User: How does a binder cover a patch where aromatic and aliphatic side chains sit among charges of both signs and exposed backbone? That is the problem on this tail fiber assembly protein from the Pseudomonas aeruginosa group.

The target is: MGVRLMSQYARIFDGKVAELFETDGDITEMFHPDLIWIEIPSGLNVSIDWTWSADSGFSAPAAPTPQEIKYKALTERSALLIWAGQQIAPLQDAVDLDEATEAELVKLKEWKQYRVSLSRLDQQAGWPADIQWPVAPEVD

The starting minibinder, 79 residues long, is: SREETRAQLREIFAIIESHIEKGELEKALEVLEEAKAEFKDEESKLFFKSIEMTIKQALKDGDKEKALRMVRDNVPLLD

Advisor: It has to bury the greasy groups while leaving the polar ones with partners. All structures here, and all verdicts on whether binding rises, falls or holds, are computed rather than measured.

In the starting design, binder helix 3 lies along the target stretch from Glu29 to Pro33 and reaches target Phe21. Helix 4 meets target Arg11, Phe13, Ala18 and Glu19, as well as the loop from Phe31 to Leu35. Each variant is made from, and compared with, the best design so far, called the reference.

User: Categorise K49E/S50D/D73N: affinity-enhancing, affinity-reducing or affinity-neutral.

Advisor: Affinity-reducing, by prediction. In the reference, binder Lys49 and Ser50 hydrogen-bond to the backbone of target Glu29 and His32 respectively, and binder Asp73 forms a salt bridge with target Arg11. The variant cannot be placed reliably. Adding acids near Glu29 and neutralising the partner of Arg11 could both hurt, but their effects are not separated.

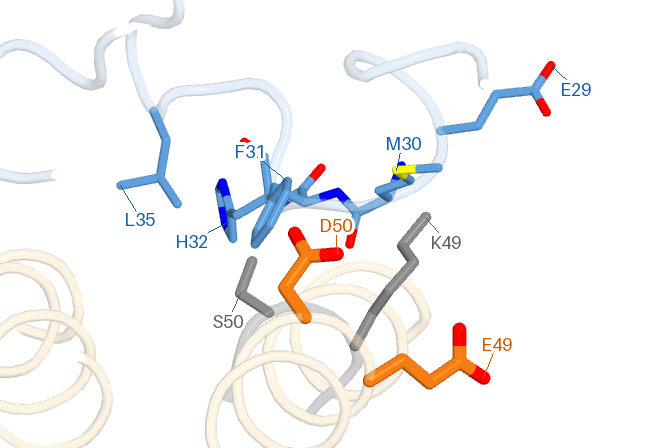
S50D and K49E overlaid on the reference pose near target Glu29, Met30, Phe31 and His32, with old side chains gray, new ones orange and target residues blue. Here and below, any dashes link polar atoms that lie close in one sampled model; the text counts only contacts that most of the models share.

User: True or false: L77N strengthens binding to the target.

Advisor: False; predicted binding gets weaker. Leu77, on binder helix 4, nestles against target His32, Asp34 and Leu35. With asparagine, no dependable binding mode emerges, probably because a small polar amide covers this loop less well than leucine.

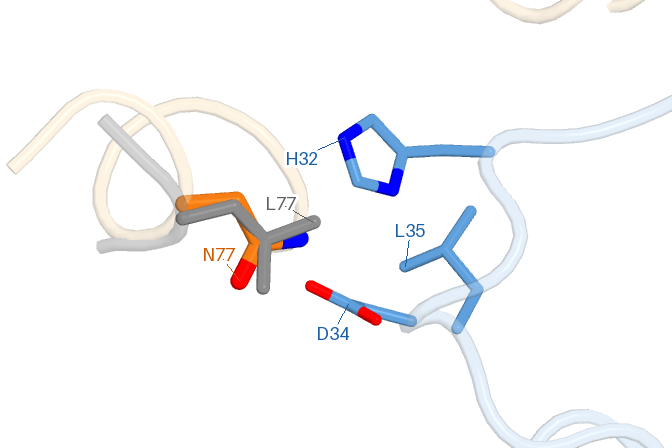
L77N overlaid on the reference pose beside target His32, Asp34 and Leu35.

User: Is binding preserved, improved or reduced following F47L/T54Y/D73Y?

Advisor: Reduced, in the model. Binder Phe47 normally rests on target His32, Thr54 just grazes target Glu19 and Phe31, and Asp73 lies against target Arg11 and Phe13. The variant's contacts are uncertain. The lost ring, the lost charge or the bulk of two tyrosines could each contribute.

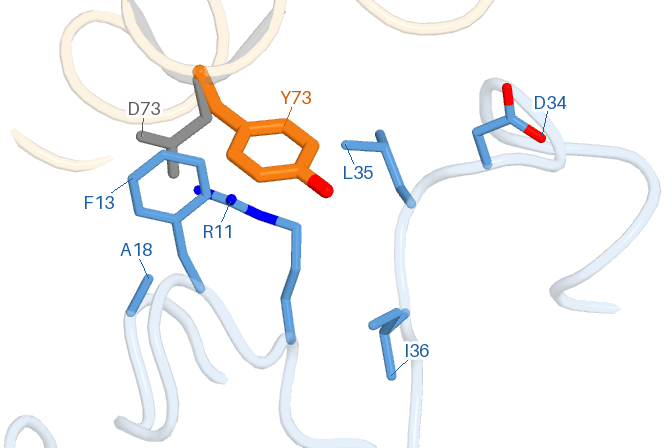
D73Y overlaid on the reference pose near target Arg11, Phe13 and Leu35.

User: How would you categorise F47Y?

Advisor: As affinity-reducing, computationally. Tyrosine adds only a hydroxyl to the binder ring that meets target His32, yet the docking becomes unreliable. The hydroxyl may lack room or a partner, though the contacts do not establish this.

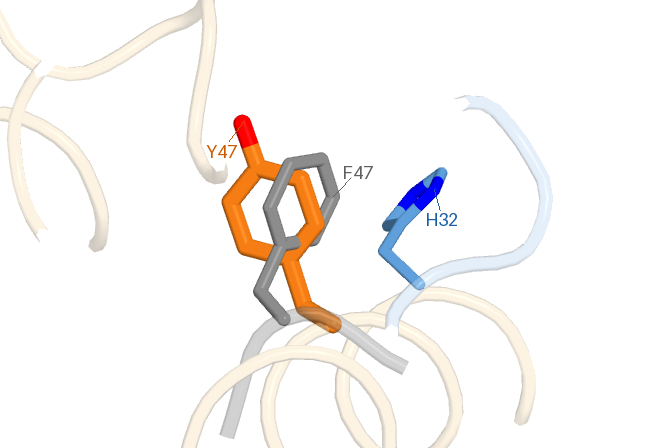
F47Y overlaid on the reference pose beside target His32.

User: True or false: S50P/D73V strengthens binding.

Advisor: False; binding is expected to weaken, and the bound arrangement is unclear. Proline cannot make binder Ser50's hydrogen bond to the target His32 backbone and may distort helix 3. Valine has no charge to pair with target Arg11. Either could be responsible.

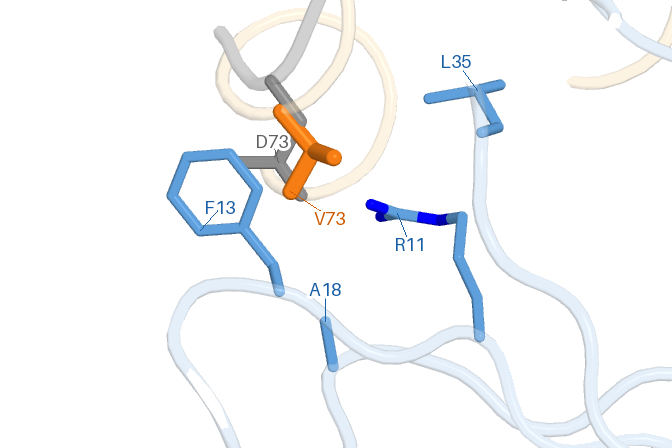
D73V overlaid on the reference pose near target Arg11, Phe13 and Ala18.

User: Does L46E/F47W/M70Q preserve, improve or reduce binding?

Advisor: It reduces predicted binding. In the reference, binder Leu46 and Phe47 both touch target His32, while binder Met70 lies against target Arg11, Phe31 and Leu35. Two hydrophobic side chains turn polar and the ring grows, but without a trustworthy complex the blame cannot be assigned.

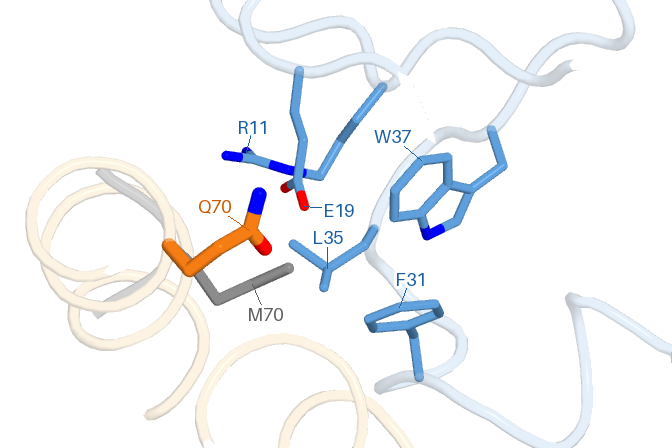
M70Q overlaid on the reference pose near target Arg11, Glu19, Phe31 and Leu35.

User: Categorise L46E on its own.

Advisor: Affinity-reducing, in the prediction. Binder Leu46 leans on target His32 and Pro33, and the glutamate version finds no convincing fit. A negative charge may be unwelcome along a target stretch that already carries Glu29 and Asp34.

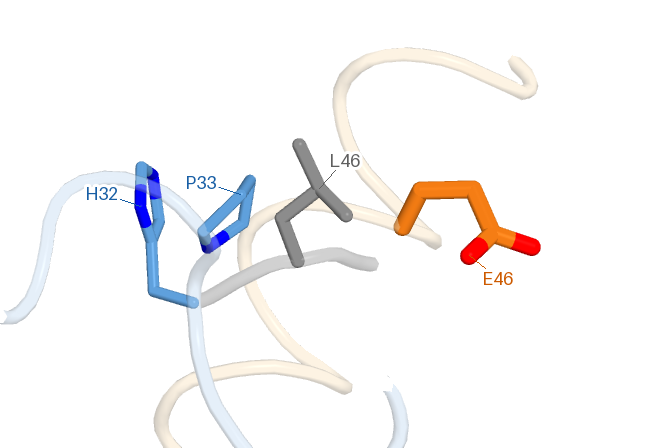
L46E overlaid on the reference pose beside target His32 and Pro33.

User: True or false: D63N/M70R strengthens binding.

Advisor: True, predicted binding improves. Binder Arg70 keeps methionine's contact with target Phe31 and adds a salt bridge to target Glu19. Arginine plausibly suits this spot because its hydrocarbon stem can lie against a ring while its tip reaches an acid. Binder position 63, in a loop, has no lasting target contact before or after, so M70R is the likelier cause, though it is not isolated.

Elsewhere, binder Glu43 gains a hydrogen bond to target His32 while Ser50 loses its own, and binder Leu46 and Met53 let go of target Pro33 and Met30 respectively. Both mutations carry forward into the new reference.

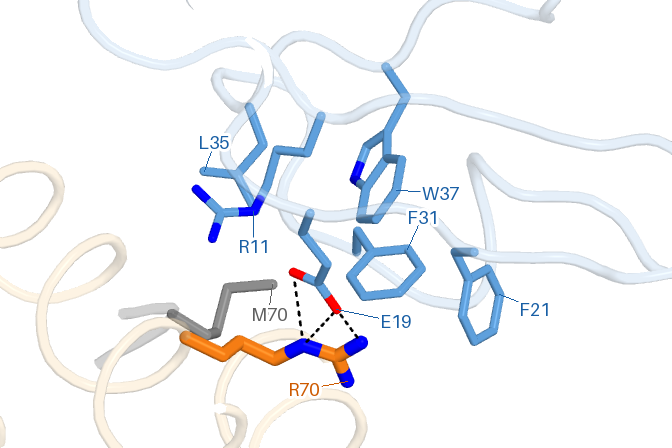
M70R among target Arg11, Glu19, Phe31 and Leu35.

User: Is binding preserved, improved or reduced following F47Y/K56Q?

Advisor: Greatly reduced, by prediction, with no reliable placement. Binder Lys56 has no regular partner on the target, whereas Phe47 still meets target His32. Since F47Y is unfavorable alone in the starting design, it is the stronger suspect.

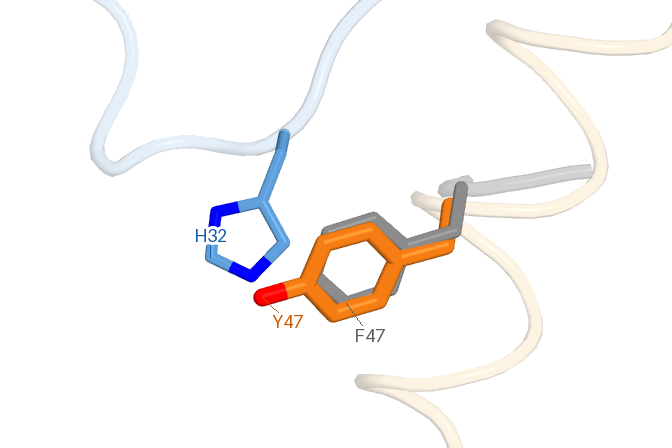
F47Y beside target His32.

User: Which category fits Q57N?

Advisor: Strongly affinity-reducing, in the model. Binder Gln57 touches target Phe21 in the starting design but has no persistent contact in this reference. Even so, shortening it by one methylene leaves the complex uncertain. The contacts do not explain this result.

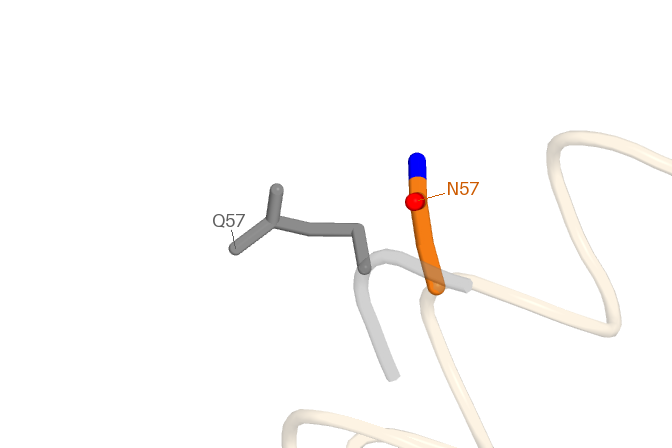
Q57N, with no target residue close enough to be drawn.

User: True or false: A7R/L46A/F47Y strengthens binding.

Advisor: False; computed binding gets much weaker, and the variant's position is unresolved. Binder Ala7, on helix 1, does not consistently reach the target. Alanine at 46 removes most of a binder side chain that covers target Phe31 and His32, possibly compounding the cost of F47Y next door.

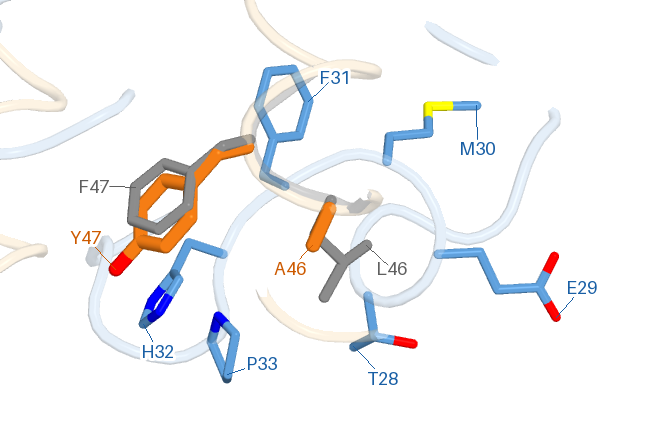
L46A and F47Y overlaid on the reference pose along target Thr28 to Pro33.

User: Does L46D/R70F leave binding preserved, improved or reduced?

Advisor: Sharply reduced, as modelled. An acid replaces the binder leucine lying against target Phe31 and His32, and phenylalanine cannot keep binder Arg70's salt bridge with target Glu19. Both are plausible costs, but there is no credible complex to distinguish them.

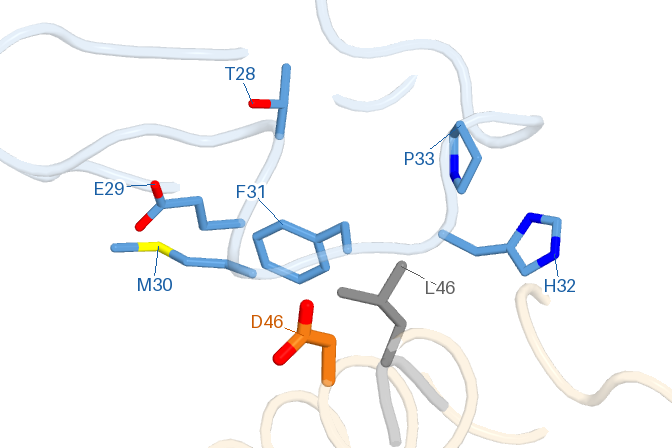
L46D overlaid on the reference pose along target Thr28 to Pro33.

User: Categorise L46K.

Advisor: Affinity-enhancing, by prediction. Where leucine touches target Phe31 and His32, binder Lys46 touches His32 and Pro33. Binder Ser50 recovers its hydrogen bond to the target His32 backbone, and binder Met53 returns to target Met30. In exchange, binder Glu43 leaves His32 and binder Lys49 leaves Met30.

Lysine's long chain can still pack, and its positive tip may suit this acidic stretch. That reading also fits the poorer results of variants with glutamate, aspartate or alanine here. L46K joins the reference.

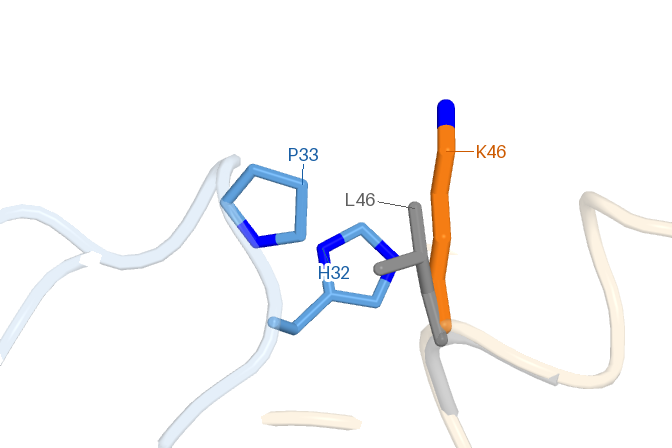
L46K beside target His32 and Pro33, with the earlier binder overlaid on the variant's pose.

User: True or false: M53N/Q57N/N74H strengthens binding.

Advisor: True, modelled binding improves. Binder Asn53 trades methionine's packing against target Met30 for a hydrogen bond to that residue's backbone, while staying against target Phe31. Binder Asn57 touches target Phe21, as Gln57 does in this reference, and binder His74 keeps asparagine's contact with target Leu35. Binder Lys46 slips off target His32.

The new hydrogen bond is an appealing explanation, but no single mutation can take the credit. Q57N, very costly alone in an earlier reference, is accommodated here, which suggests that its surroundings matter. All three mutations carry forward.

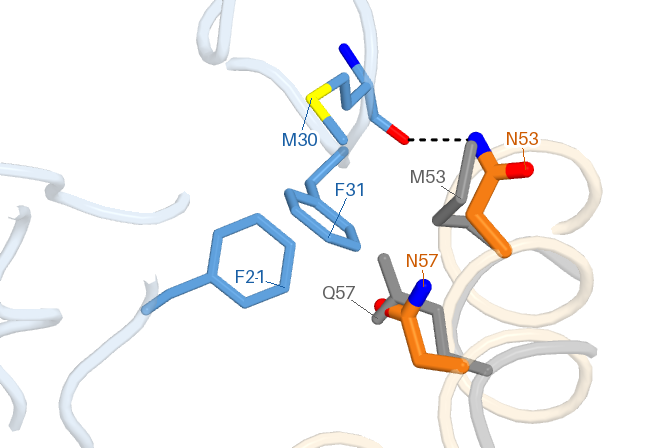
M53N and Q57N near target Phe21, Met30 and Phe31.

User: Is binding preserved, improved or reduced following F47E/R69M/R70H?

Advisor: Greatly reduced, in the prediction. Binder Arg69 and Arg70 both sit near the positive charge of target Arg11, so replacing them might seem helpful. However, Met69 loses the contact with target Ala18, and His70 offers target Glu19 a hydrogen bond in place of a salt bridge. Binder Glu47 hydrogen-bonds to target His32 instead of laying a ring against it.

Binder Thr54 gains a hydrogen bond to Glu19, but binder Lys46 leaves target Pro33, Lys66 loses its bond to the target Leu20 backbone, and His74 shifts from target Leu35 to His32. The new hydrogen bonds apparently do not repay these losses.

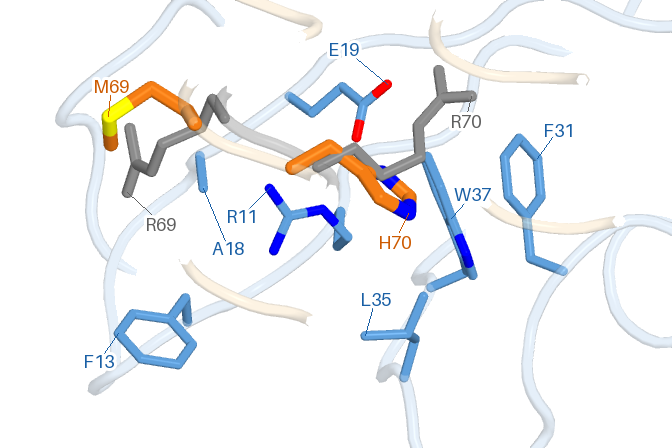
R70H and R69M near target Arg11, Ala18, Glu19 and Phe31.

User: Is K46R/R69I/R70A affinity-enhancing, affinity-reducing or affinity-neutral?

Advisor: Affinity-reducing, as computed. Binder Arg46 keeps lysine's contact with target Pro33, but Ile69 disengages from target Ala18, and Ala70 only brushes target Arg11 and Glu19. Binder Asn57 picks up hydrogen bonds to target Glu19 and the Leu20 backbone as binder Lys66 loses both partners. Giving up Arg70's salt bridge and its cover of target Phe31 probably outweighs any relief from repulsion.

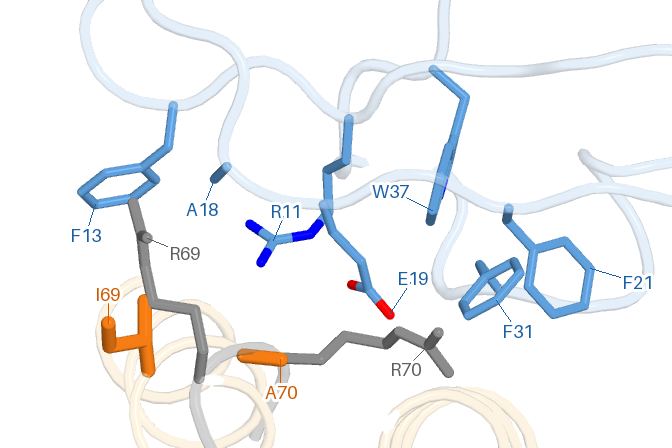
R70A and R69I near target Arg11, Ala18, Glu19 and Phe31.

User: True or false: S50W strengthens binding.

Advisor: False; binding is predicted to be far weaker. Binder Ser50 tucks against target Phe31 and His32 and hydrogen-bonds to the latter's backbone. The variant has no well-defined docking, probably because tryptophan is too large for such a close approach and lacks serine's hydroxyl.

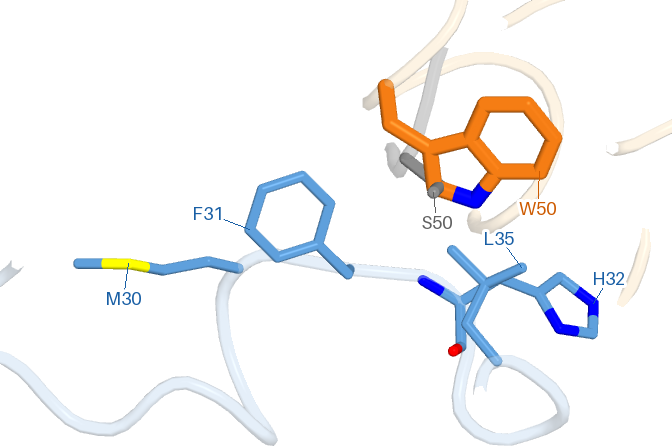
S50W beside target Met30, Phe31, His32 and Leu35.

User: Does N53M/T54R/D73K preserve, improve or reduce binding?

Advisor: It reduces expected binding severely, leaving the geometry in doubt. Methionine cannot make binder Asn53's hydrogen bond to the target Met30 backbone, and a bulky arginine replaces a threonine that only skims target Phe31. D73K turns the acidic partner of target Arg11 into a like charge, a likely cost though not an isolated one.

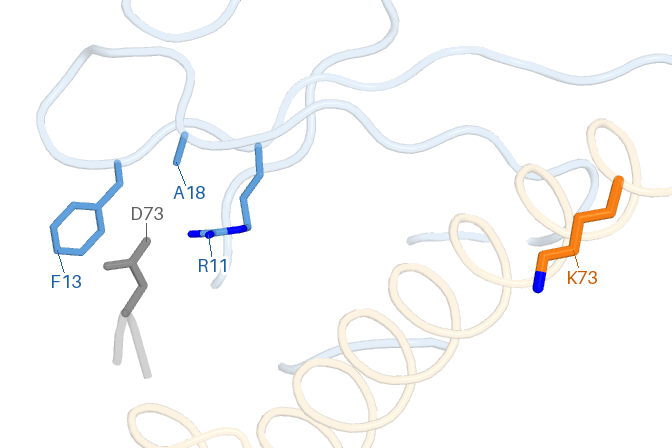
D73K overlaid on the reference pose near target Arg11, Phe13 and Ala18.

User: Which design comes out best overall?

Advisor: The one carrying L46K/M53N/Q57N/D63N/M70R/N74H. It is predicted to bind far better than the starting design, and its interface is modelled with confidence.

Its sequence is: SREETRAQLREIFAIIESHIEKGELEKALEVLEEAKAEFKDEESKKFFKSIENTIKNALKDGNKEKALRRVRDHVPLLD

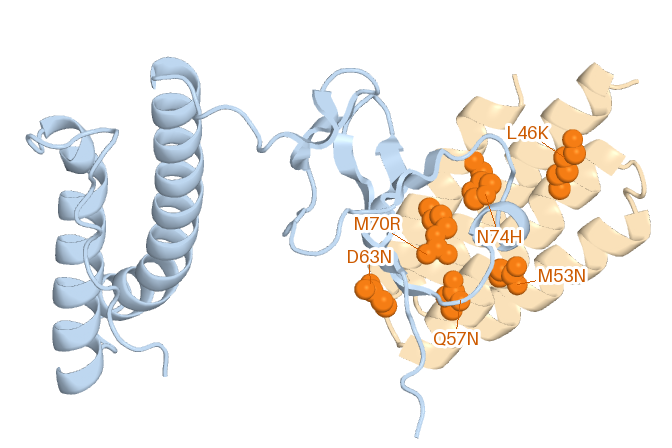
The whole final complex, with the target pale blue, the binder pale orange and side chains that differ from the start as orange spheres.

User: What does this target want from a binder?

Advisor: On binder helix 3, the predictions favor a long, positive side chain at 46 against target Pro33, phenylalanine at 47 against target His32, and a small serine at 50. Binder Lys49, Ser50 and Asn53 supply hydrogen bonds to the target backbone at Glu29, His32 and Met30 respectively.

On helix 4, they favor complementary charges: arginine at 70 to pair with target Glu19 while covering Phe31, and aspartate at 73 to pair with target Arg11. Support for both comes from contacts and combined mutations only. A hydrophobic leucine at 77 covers the target loop around Leu35.

They disfavor acids at binder position 46, tyrosine at 47, bulk at 50, a small polar residue at 77 and the loss of either salt bridge. Binder position 57, beside target Phe21, appears to depend on context and is best judged together with its neighbors.